Biochemist: The target is a RidA family protein, or possibly one domain of it: MKNIIHDIGVASQIGKYSDAVEAPSTSRLLFLSGTPGLTSDGHLPESFEGQAEQAWRNILALLERAAMGPEHLVKISQYLIRPEDISRYPPIRAKWLGDHRPASMLVVIPALVRPDFLIEIEAFAVAPR

The starting design is a 77-residue minibinder: GREEAKEVIMYLLEKGEIGPFGIIAILYSMGFSDEEAIEILREMLDELEDKAEESPEVRKQYEILQKALEELEKRAQ

Modelled complex:
């Protein structure tokens, strides 16, 4: 059973993501907690680019733990702190997502739980049982 | 700067990663005024014009840039 992409022409006016992704009711679900760009031993890269790359590495590692890959992502929510990072983020996202187009939200918010976190990414993934 | 903006936008256009309003968002996020963003888009359209006549892929990139320009020009009026 494959996911179904529904497009109404809004997402394509902005970026590479789907307006909606519908998963079969029989799918096994993976809910990924929001992850900042922290390594497992607590290192935080100084730059936005370093943190964004690390956040994606964490997501891929979690997917792998569940025998999944980026193709199983159905929804991602990306939280930035600084508006100027909006231009820096899409090339990094494109590298990690390739041709996959999960449903997506990208927003700039006032703060994350630590002031030095510049990005946090929450994700949902599905796979056949 | 301007060249950096053009490089990022062209990279994303070539990958099919961005639409007109995404381009505008990038230009604003880099701190450009409406007037500066309009100038950047006009330069990019000029640079692509000959290739857009020869390549369907580049023509699509050109059309996306043109739509972004049209939207910014509406704001400036």
């Amino acid at each position: 059973m494959k996911n179904i992409i529904h497009d109404i022409g809004v997402a394509s006016q902005i970026g590479k993501y789907s307006d909606a992704v519908e998963a079969p009711s029989t799918s096994r679900l993976l809910f990924l907690s929001g992850t900042p760009g922290l390594t497992s031993d607590g290192h935080l890269p100084e730059s936005f680019e370093g943190q964004a790359e690390q956040a994606w590495r964490n997501i891929l590692a979690l997917l792998e733990r569940a025998a999944m890959g980026p193709e199983h992502l159905v929804k991602i929510s990306q939280y930035l702190i600084r508006p100027e990072d909006i231009s820096r983020y899409p090339p990094i996202r494109a590298k990690w997502l390739g041709d996959h187009r999960p449903a997506s939200m990208l927003v700039v918010i006032p703060a994350l739980v630590r002031p030095d976190f510049l990005i946090e990414i929450e994700a949902f993934a599905v796979a056949p049982r | 700067g301007r060249e950096e903006a053009k490089e990022v936008i062209m990279y994303l256009l070539e990958k099919g990663e961005i639409g007109p309003f995404g381009i505008i968002a990038i230009l604003y996020s880099m701190g450009f005024s409406d007037e500066e963003a309009i100038e950047i888009l006009r330069e990019m359209l000029d640079e692509l014009e000959d290739k857009a006549e020869e390549s369907p892929e580049v023509r699509k990139q050109y059309e996306i840039l043109q739509k972004a320009l049209e939207e910014l020009e509406k704001r400036a009026q």

Where is the site?

Structural biologist: It covers the target's Ser12 to Lys16, a helical stretch between Pro83 and Ala94, and Gly98 in a loop. The complexes are modelled, so every structure and outcome is a prediction, not a measurement.

Biochemist: Binder Leu12, in helix 1, rests on target Pro90 and Pro91. Binder Phe21, in helix 2, lies against target Gln13, and their backbones hydrogen-bond. Does p.Leu12Met/p.Phe21Ala enhance predicted binding?

Structural biologist: No, it diminishes it, and the model finds no reliable pose. Losing the aromatic ring may cost packing, though methionine could also be responsible.

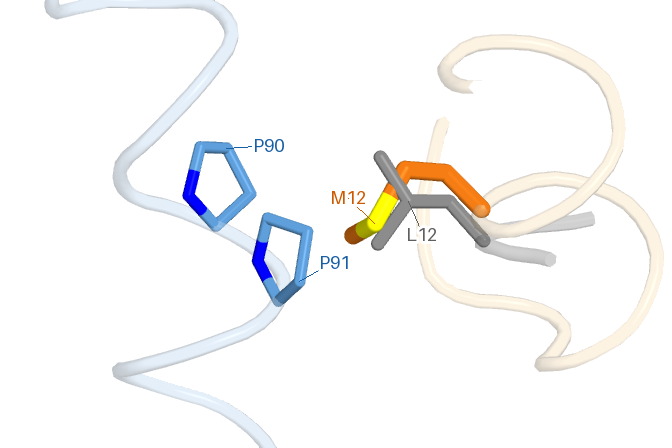
Binder p.Leu12Met near target Pro90 and Pro91, with the old side chain gray, the new one orange and target residues blue. These views use one predicted model apiece and draw its polar contacts as dashes; the discussion ignores those that don't recur across predictions.

Biochemist: Binder Glu17, in a loop, touches target Ala94 and Lys16, holding the latter by a salt bridge and a backbone hydrogen bond. Met44, in helix 3, has no steady contact. With p.Glu17Gln/p.Met44Leu, would predicted binding stay the same?

Structural biologist: No, it would increase, making this the best design so far. Gln17 gives up the salt bridge, keeps the rest and hydrogen-bonds to the backbone of target Gly98. An amide can donate that bond where a carboxylate cannot, which may explain the gain. Leu44 makes no steady contact but could help indirectly.

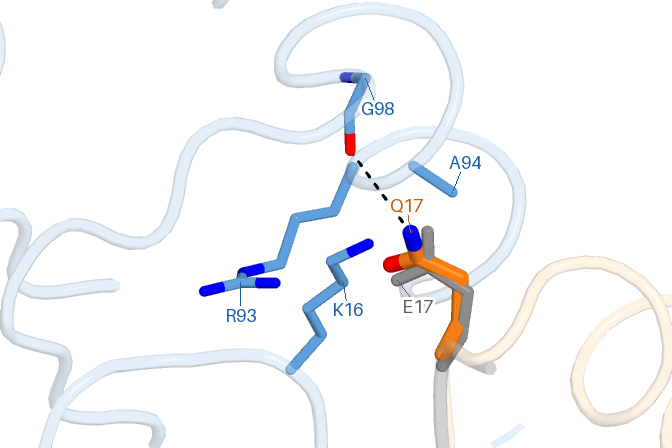
Binder p.Glu17Gln near target Lys16, Ala94 and Gly98.

Biochemist: From there, p.Lys15Glu/p.Gln17Arg changes that glutamine and helix 1's Lys15, which grazes target Lys16. Which is predicted to bind more tightly, this mutant or the best design so far?

Structural biologist: The best design so far, by a wide margin. The mutant has no dependable pose. Arginine may be too long, or repelled by target Lys16.

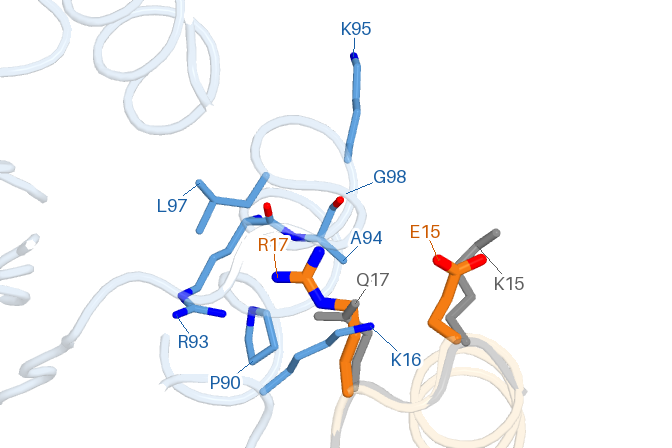
Binder p.Lys15Glu/p.Gln17Arg overlaid on the earlier pose, near target Lys16, Ala94 and Gly98.

Biochemist: Binder Val8, in helix 1, only brushes target Ser87 and Pro91, while Gln17 reaches Lys16, Ala94 and Gly98. Should p.Val8Trp/p.Gln17Val be avoided?

Structural biologist: Yes, predicted binding drops sharply and placement becomes uncertain. Tryptophan may be too bulky, and valine lacks glutamine's reach and amide.

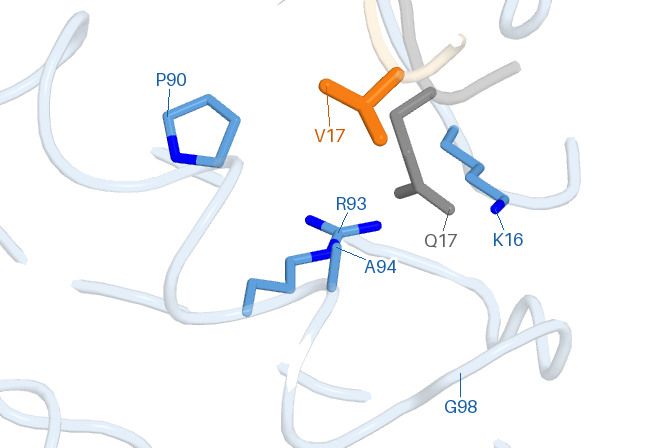
Binder p.Gln17Val near target Lys16, Ala94 and Gly98.

Biochemist: The binder's loop Gly19 shares a backbone hydrogen bond with target Ile14. Ser29, in helix 2, touches target Ile86 and bonds to Ser87's backbone. Tell me whether p.Gly19Lys/p.Ser29Met affects predicted binding.

Structural biologist: It seems to: binding weakens greatly, with no convincing pose. Glycine may permit a turn that lysine strains, and methionine removes the hydroxyl at 29.

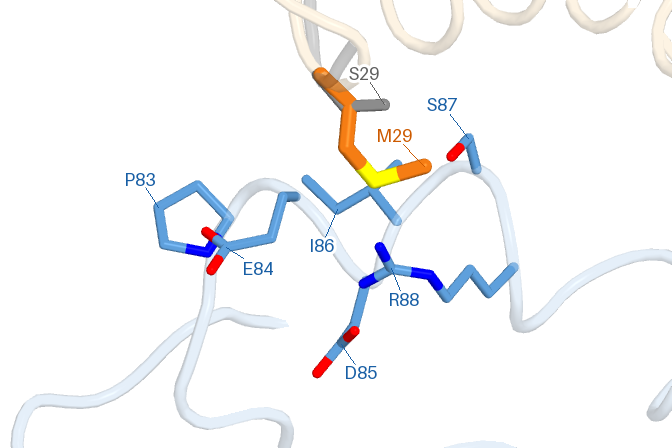
Binder p.Ser29Met overlaid on the earlier pose, near target Pro83 to Arg88.

Biochemist: Does p.Gln17Ile/p.Phe21Tyr enhance predicted binding? It changes the binder's link to target Gly98 and its ring against target Gln13.

Structural biologist: No, binding is much diminished and the pose unresolved. Isoleucine, like valine, is branched and has no amide, though tyrosine's added hydroxyl might also fit poorly.

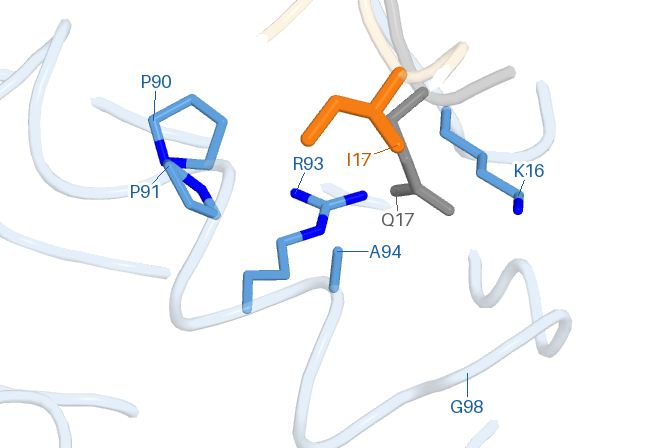
Binder p.Gln17Ile near target Lys16, Ala94 and Gly98.

Biochemist: In binder helix 2, Pro20 leans on target Gln13, Ser29 meets Ile86 and Ser87, and Met30 lies against Ser87. Would p.Pro20Arg/p.Ser29Leu/p.Met30Ile leave predicted binding unchanged?

Structural biologist: No, it would fall steeply, leaving no trustworthy pose. Proline may set the start of the helix, and leucine may crowd serine's place, but the changes can't be separated.

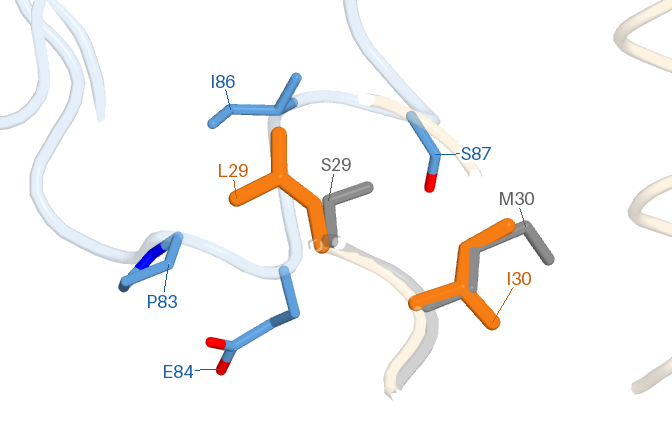
Binder p.Ser29Leu/p.Met30Ile overlaid on the earlier pose, near target Ile86 and Ser87.

Biochemist: Compare p.Leu12Lys/p.Gln17Met with the best design so far, whose Leu12 covers target Pro90 and Pro91 and whose Gln17 bonds to Gly98. Which has the tighter predicted binding?

Structural biologist: The best design so far, easily. The mutant can't be placed with confidence. Lysine probably suits the nonpolar proline rings poorly, and methionine offers glutamine's length without its hydrogen-bond donor.

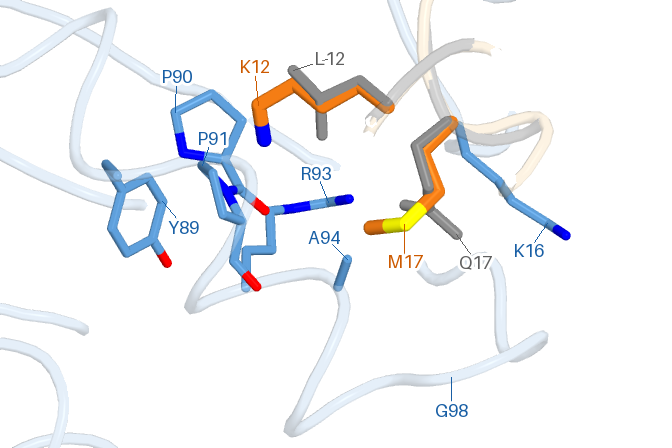
Binder p.Leu12Lys/p.Gln17Met overlaid on the earlier pose, near target Lys16, Pro90, Pro91 and Ala94.

Biochemist: Binder Ile26, in helix 2, sits on target Ser87, Gln61 in helix 4 has no steady contact, and Gln17 still bonds to Gly98. Should p.Gln17Glu/p.Ile26Val/p.Gln61Ile be avoided?

Structural biologist: Yes, predicted binding drops. Val26 still touches target Ser87, and Ile61 stays off the interface. Glu17 regains the salt bridge to target Lys16 but loses the Gly98 bond. That again suggests the amide is worth more than the charge here, though the other changes may contribute.

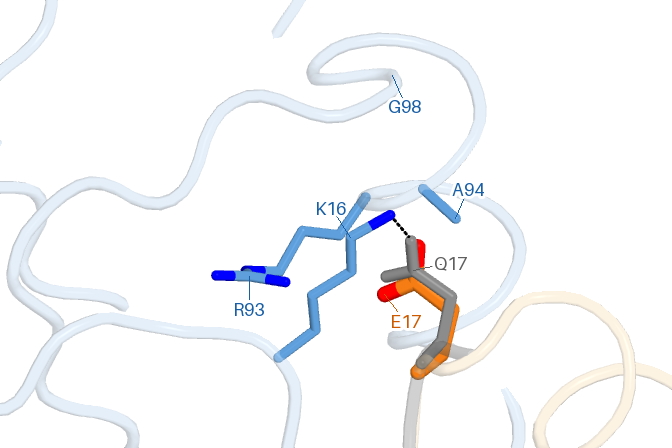
Binder p.Gln17Glu near target Lys16, Ala94 and Gly98.

Biochemist: Binder Tyr11, in helix 1, lies on target Pro91, and Val8 skims Ser87 and Pro91. Tell me whether p.Val8Ala/p.Tyr11Phe affects predicted binding.

Structural biologist: It appears to weaken it severely, and no firm pose emerges. Both side chains shrink, so they may cover too little of target Pro91.

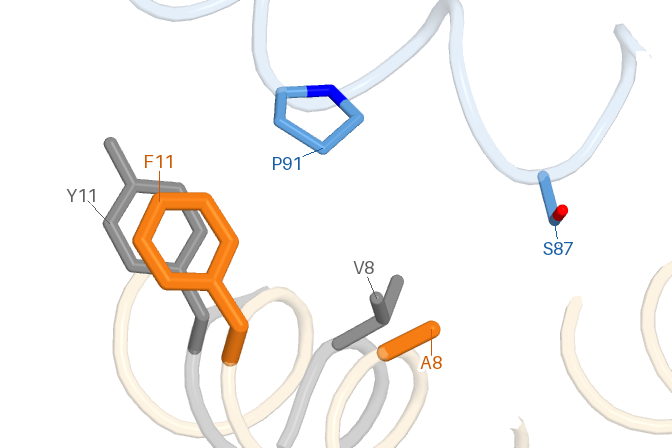
Binder p.Val8Ala/p.Tyr11Phe near target Ser87 and Pro91.

Biochemist: The binder's loop Ile18 lightly touches target Ile14 and Gly15, while Gln17 and Ser29 bond to the backbones of target Gly98 and Ser87. Is predicted binding enhanced by p.Gln17Glu/p.Ile18Met/p.Ser29Lys?

Structural biologist: No, it is greatly diminished, with no reliable pose. Glu17 is compatible with a pose in other designs, so I suspect the long lysine replacing serine, without excluding Met18.

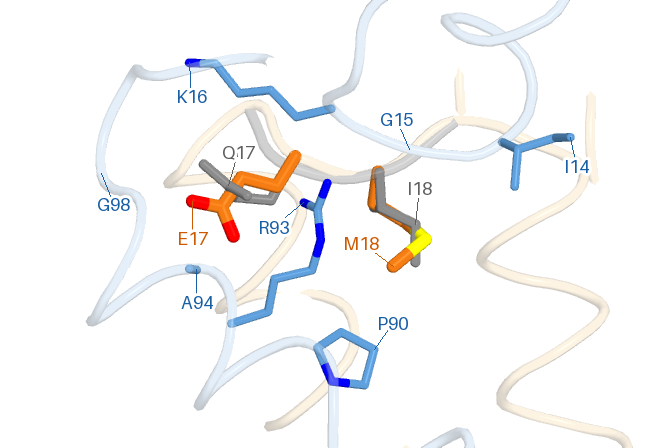
Binder p.Gln17Glu/p.Ile18Met overlaid on the earlier pose, near target Ile14, Gly15 and Lys16.

Biochemist: Binder Pro20 rests against target Gln13, and Ile26 against Ser87. If p.Pro20Ser/p.Ile26Val were the only difference, would predicted binding hold?

Structural biologist: No, it would decrease heavily, and the placement is uncertain. An earlier mutant keeps its contact with Val26, which points tentatively to the loss of proline's rigid ring.

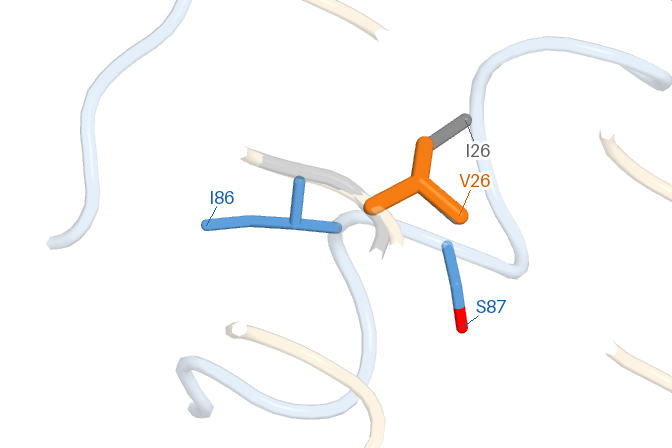
Binder p.Ile26Val overlaid on the earlier pose, near target Ile86 and Ser87.

Biochemist: Take p.Leu12Met/p.Ser29Ala, changing the binder's leucine on target Pro90 and Pro91 and its serine beside Ile86 and Ser87. Does this mutant or the best design so far bind more tightly in the predictions?

Structural biologist: The best design so far does, and the mutant lacks a dependable pose. Alanine adds no bulk, so serine's hydroxyl may itself matter. However, Met12 also appears in the first mutant and could explain the drop.

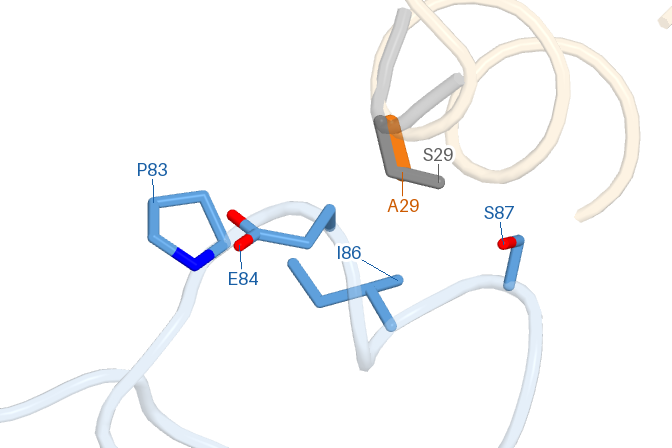
Binder p.Ser29Ala near target Pro83, Glu84, Ile86 and Ser87.

Biochemist: Binder Val8 makes only glancing contact with target Ser87 and Pro91, as does the binder's loop Gly16 with target Lys16. Should p.Val8Leu/p.Gly16Asp be avoided?

Structural biologist: No, it boosts predicted binding and becomes the best design so far. Leu8 settles against target Ser87 and Pro91, and Asp16 forms a salt bridge with target Lys16. Binder Ser29 gains hydrogen bonds to the backbones of target Pro83 and Glu84 and packs against Ser87, while Leu12 loses Pro91. Leucine's extra reach and the charge pairing are both plausible causes.

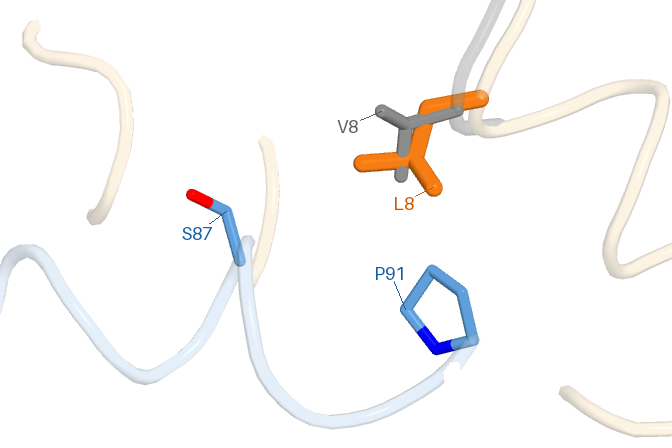
Binder p.Val8Leu near target Ser87 and Pro91.

Biochemist: In that design, binder Tyr11 lies on target Pro91, while Lys15 and helix 4's Glu70 have no steady contact. Tell me whether p.Tyr11Trp/p.Lys15Asn/p.Glu70Arg affects predicted binding.

Structural biologist: It seems to: binding improves, so this is now the best design so far. Trp11 spans target Pro91 and Ala94, Asn15 just brushes Lys16, and Arg70 stays off the interface. The broader ring probably suits that nonpolar patch, but no mutant isolates it.

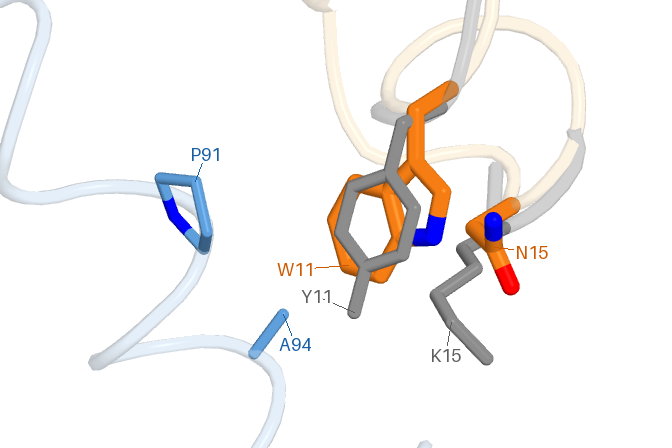
Binder p.Tyr11Trp/p.Lys15Asn near target Pro91 and Ala94.

Biochemist: Binder Ile18 grazes target Ile14 and Gly15, and helix 2's Tyr28 has no lasting contact. Does p.Ile18Val/p.Tyr28Lys enhance predicted binding?

Structural biologist: No, it is essentially unaltered, so neither change is kept. Val18 makes the same light contact and Lys28 nothing steady. Binder Leu12 slips off target Pro90 without evident cost.

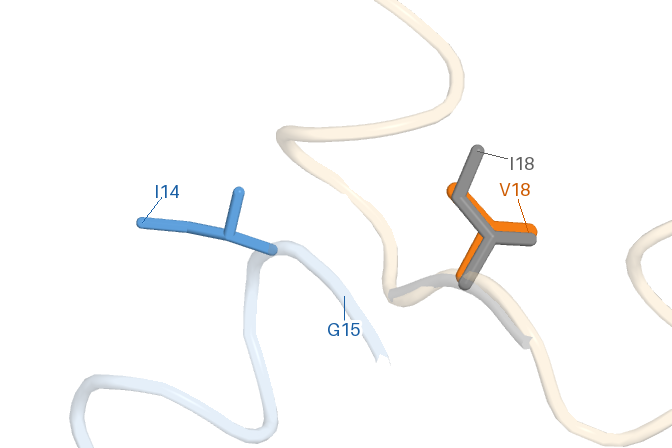
Binder p.Ile18Val near target Ile14 and Gly15.

Biochemist: With p.Ile18Val/p.Glu53Ser, the same lightly touching isoleucine changes alongside a helix 3 glutamate off the interface. Would predicted binding remain the same?

Structural biologist: Yes, about the same, and the best design so far stands. Val18 still skims target Ile14 and Gly15, Ser53 has no steady contact, and binder Leu12 again loses target Pro90. Isoleucine's extra carbon seems to add little.

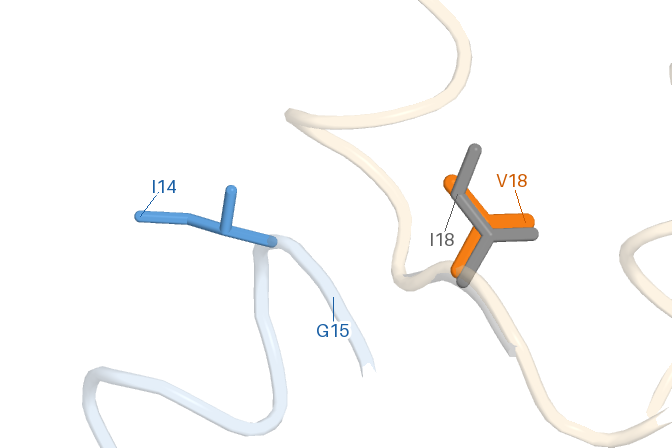
Binder p.Ile18Val beside target Ile14 and Gly15.

Biochemist: And p.Ile18Val/p.Leu72Val, pairing that change with one at a helix 4 leucine lacking steady target contact? Is this mutant or the best design so far predicted to bind more tightly?

Structural biologist: Neither; they look equivalent, so nothing carries forward. The new residues behave like the old ones, presumably because both positions contribute little to the interface.

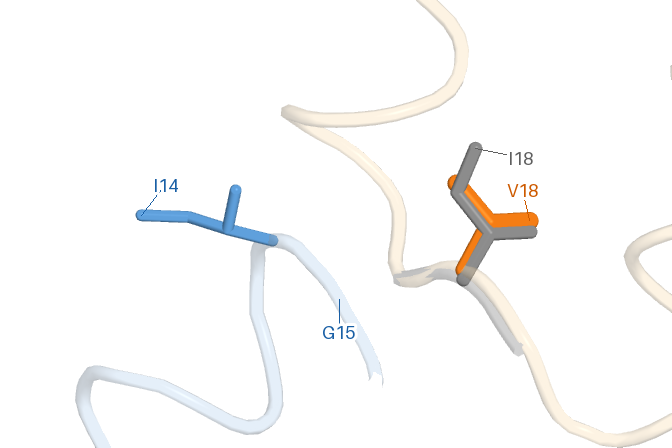
Target Ile14 and Gly15 with binder p.Ile18Val.

Biochemist: Binder Leu8 presses on target Ser87 and Pro91, and helix 2's Gly22 just touches Gln13 and Ile14. Should p.Leu8Thr/p.Gly22Ser be avoided?

Structural biologist: Yes, predicted binding drops steeply, with no convincing pose. Threonine is shorter and more polar than leucine, and there may be no room for a side chain at 22.

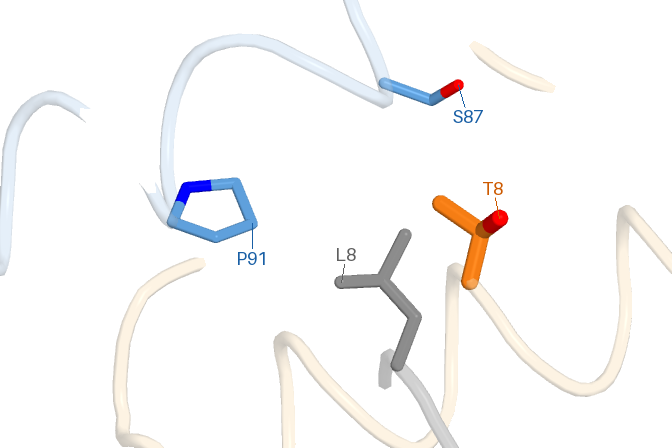
Binder p.Leu8Thr near target Ser87 and Pro91.

Biochemist: Which design is best overall?

Structural biologist: The one carrying p.Val8Leu/p.Tyr11Trp/p.Lys15Asn/p.Gly16Asp/p.Glu17Gln/p.Met44Leu/p.Glu70Arg. It has a confidently modelled interface and is predicted to bind far better than the start. Its sequence is: GREEAKELIMWLLENDQIGPFGIIAILYSMGFSDEEAIEILRELLDELEDKAEESPEVRKQYEILQKALRELEKRAQ

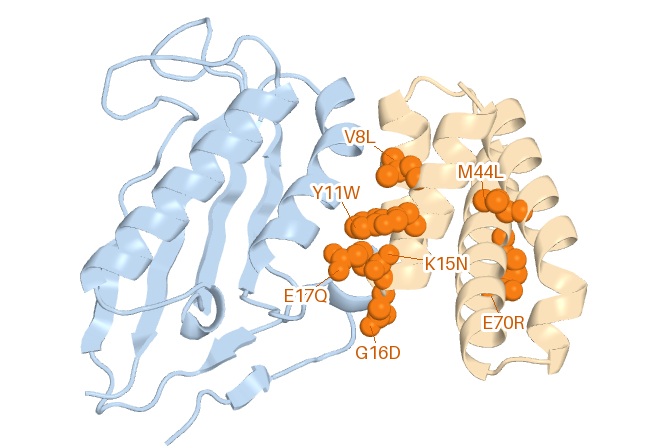
The final complex, with the target pale blue, the binder pale orange and side chains that differ from the start as orange spheres.

Biochemist: So what does this target want from a binder?

Structural biologist: The predictions favor nonpolar cover for target Pro90, Pro91 and Ala94, supplied by binder Leu8, Trp11 and Leu12. They favor glutamine at binder position 17, against target Lys16 and Ala94, with Asp16 beside it. However, neither the Gly98 bond nor Asp16's salt bridge is a steady feature of the final model.

Binder Gly19 and Phe21 make backbone hydrogen bonds to target Ile14 and Gln13, and Pro20 and Phe21 lie against Gln13. Small, polar Ser29 bonds to the backbones of target Pro83, Glu84 and Ser87, while nonpolar Ile26 and Met30 rest on Ser87.

Position 18 tolerates valine. The predictions argue against replacing Leu12, Gln17 or Ser29, disturbing Gly19 to Gly22, or putting a small or very bulky residue at 8. Because the changes always come in groups, each of these preferences is an inference.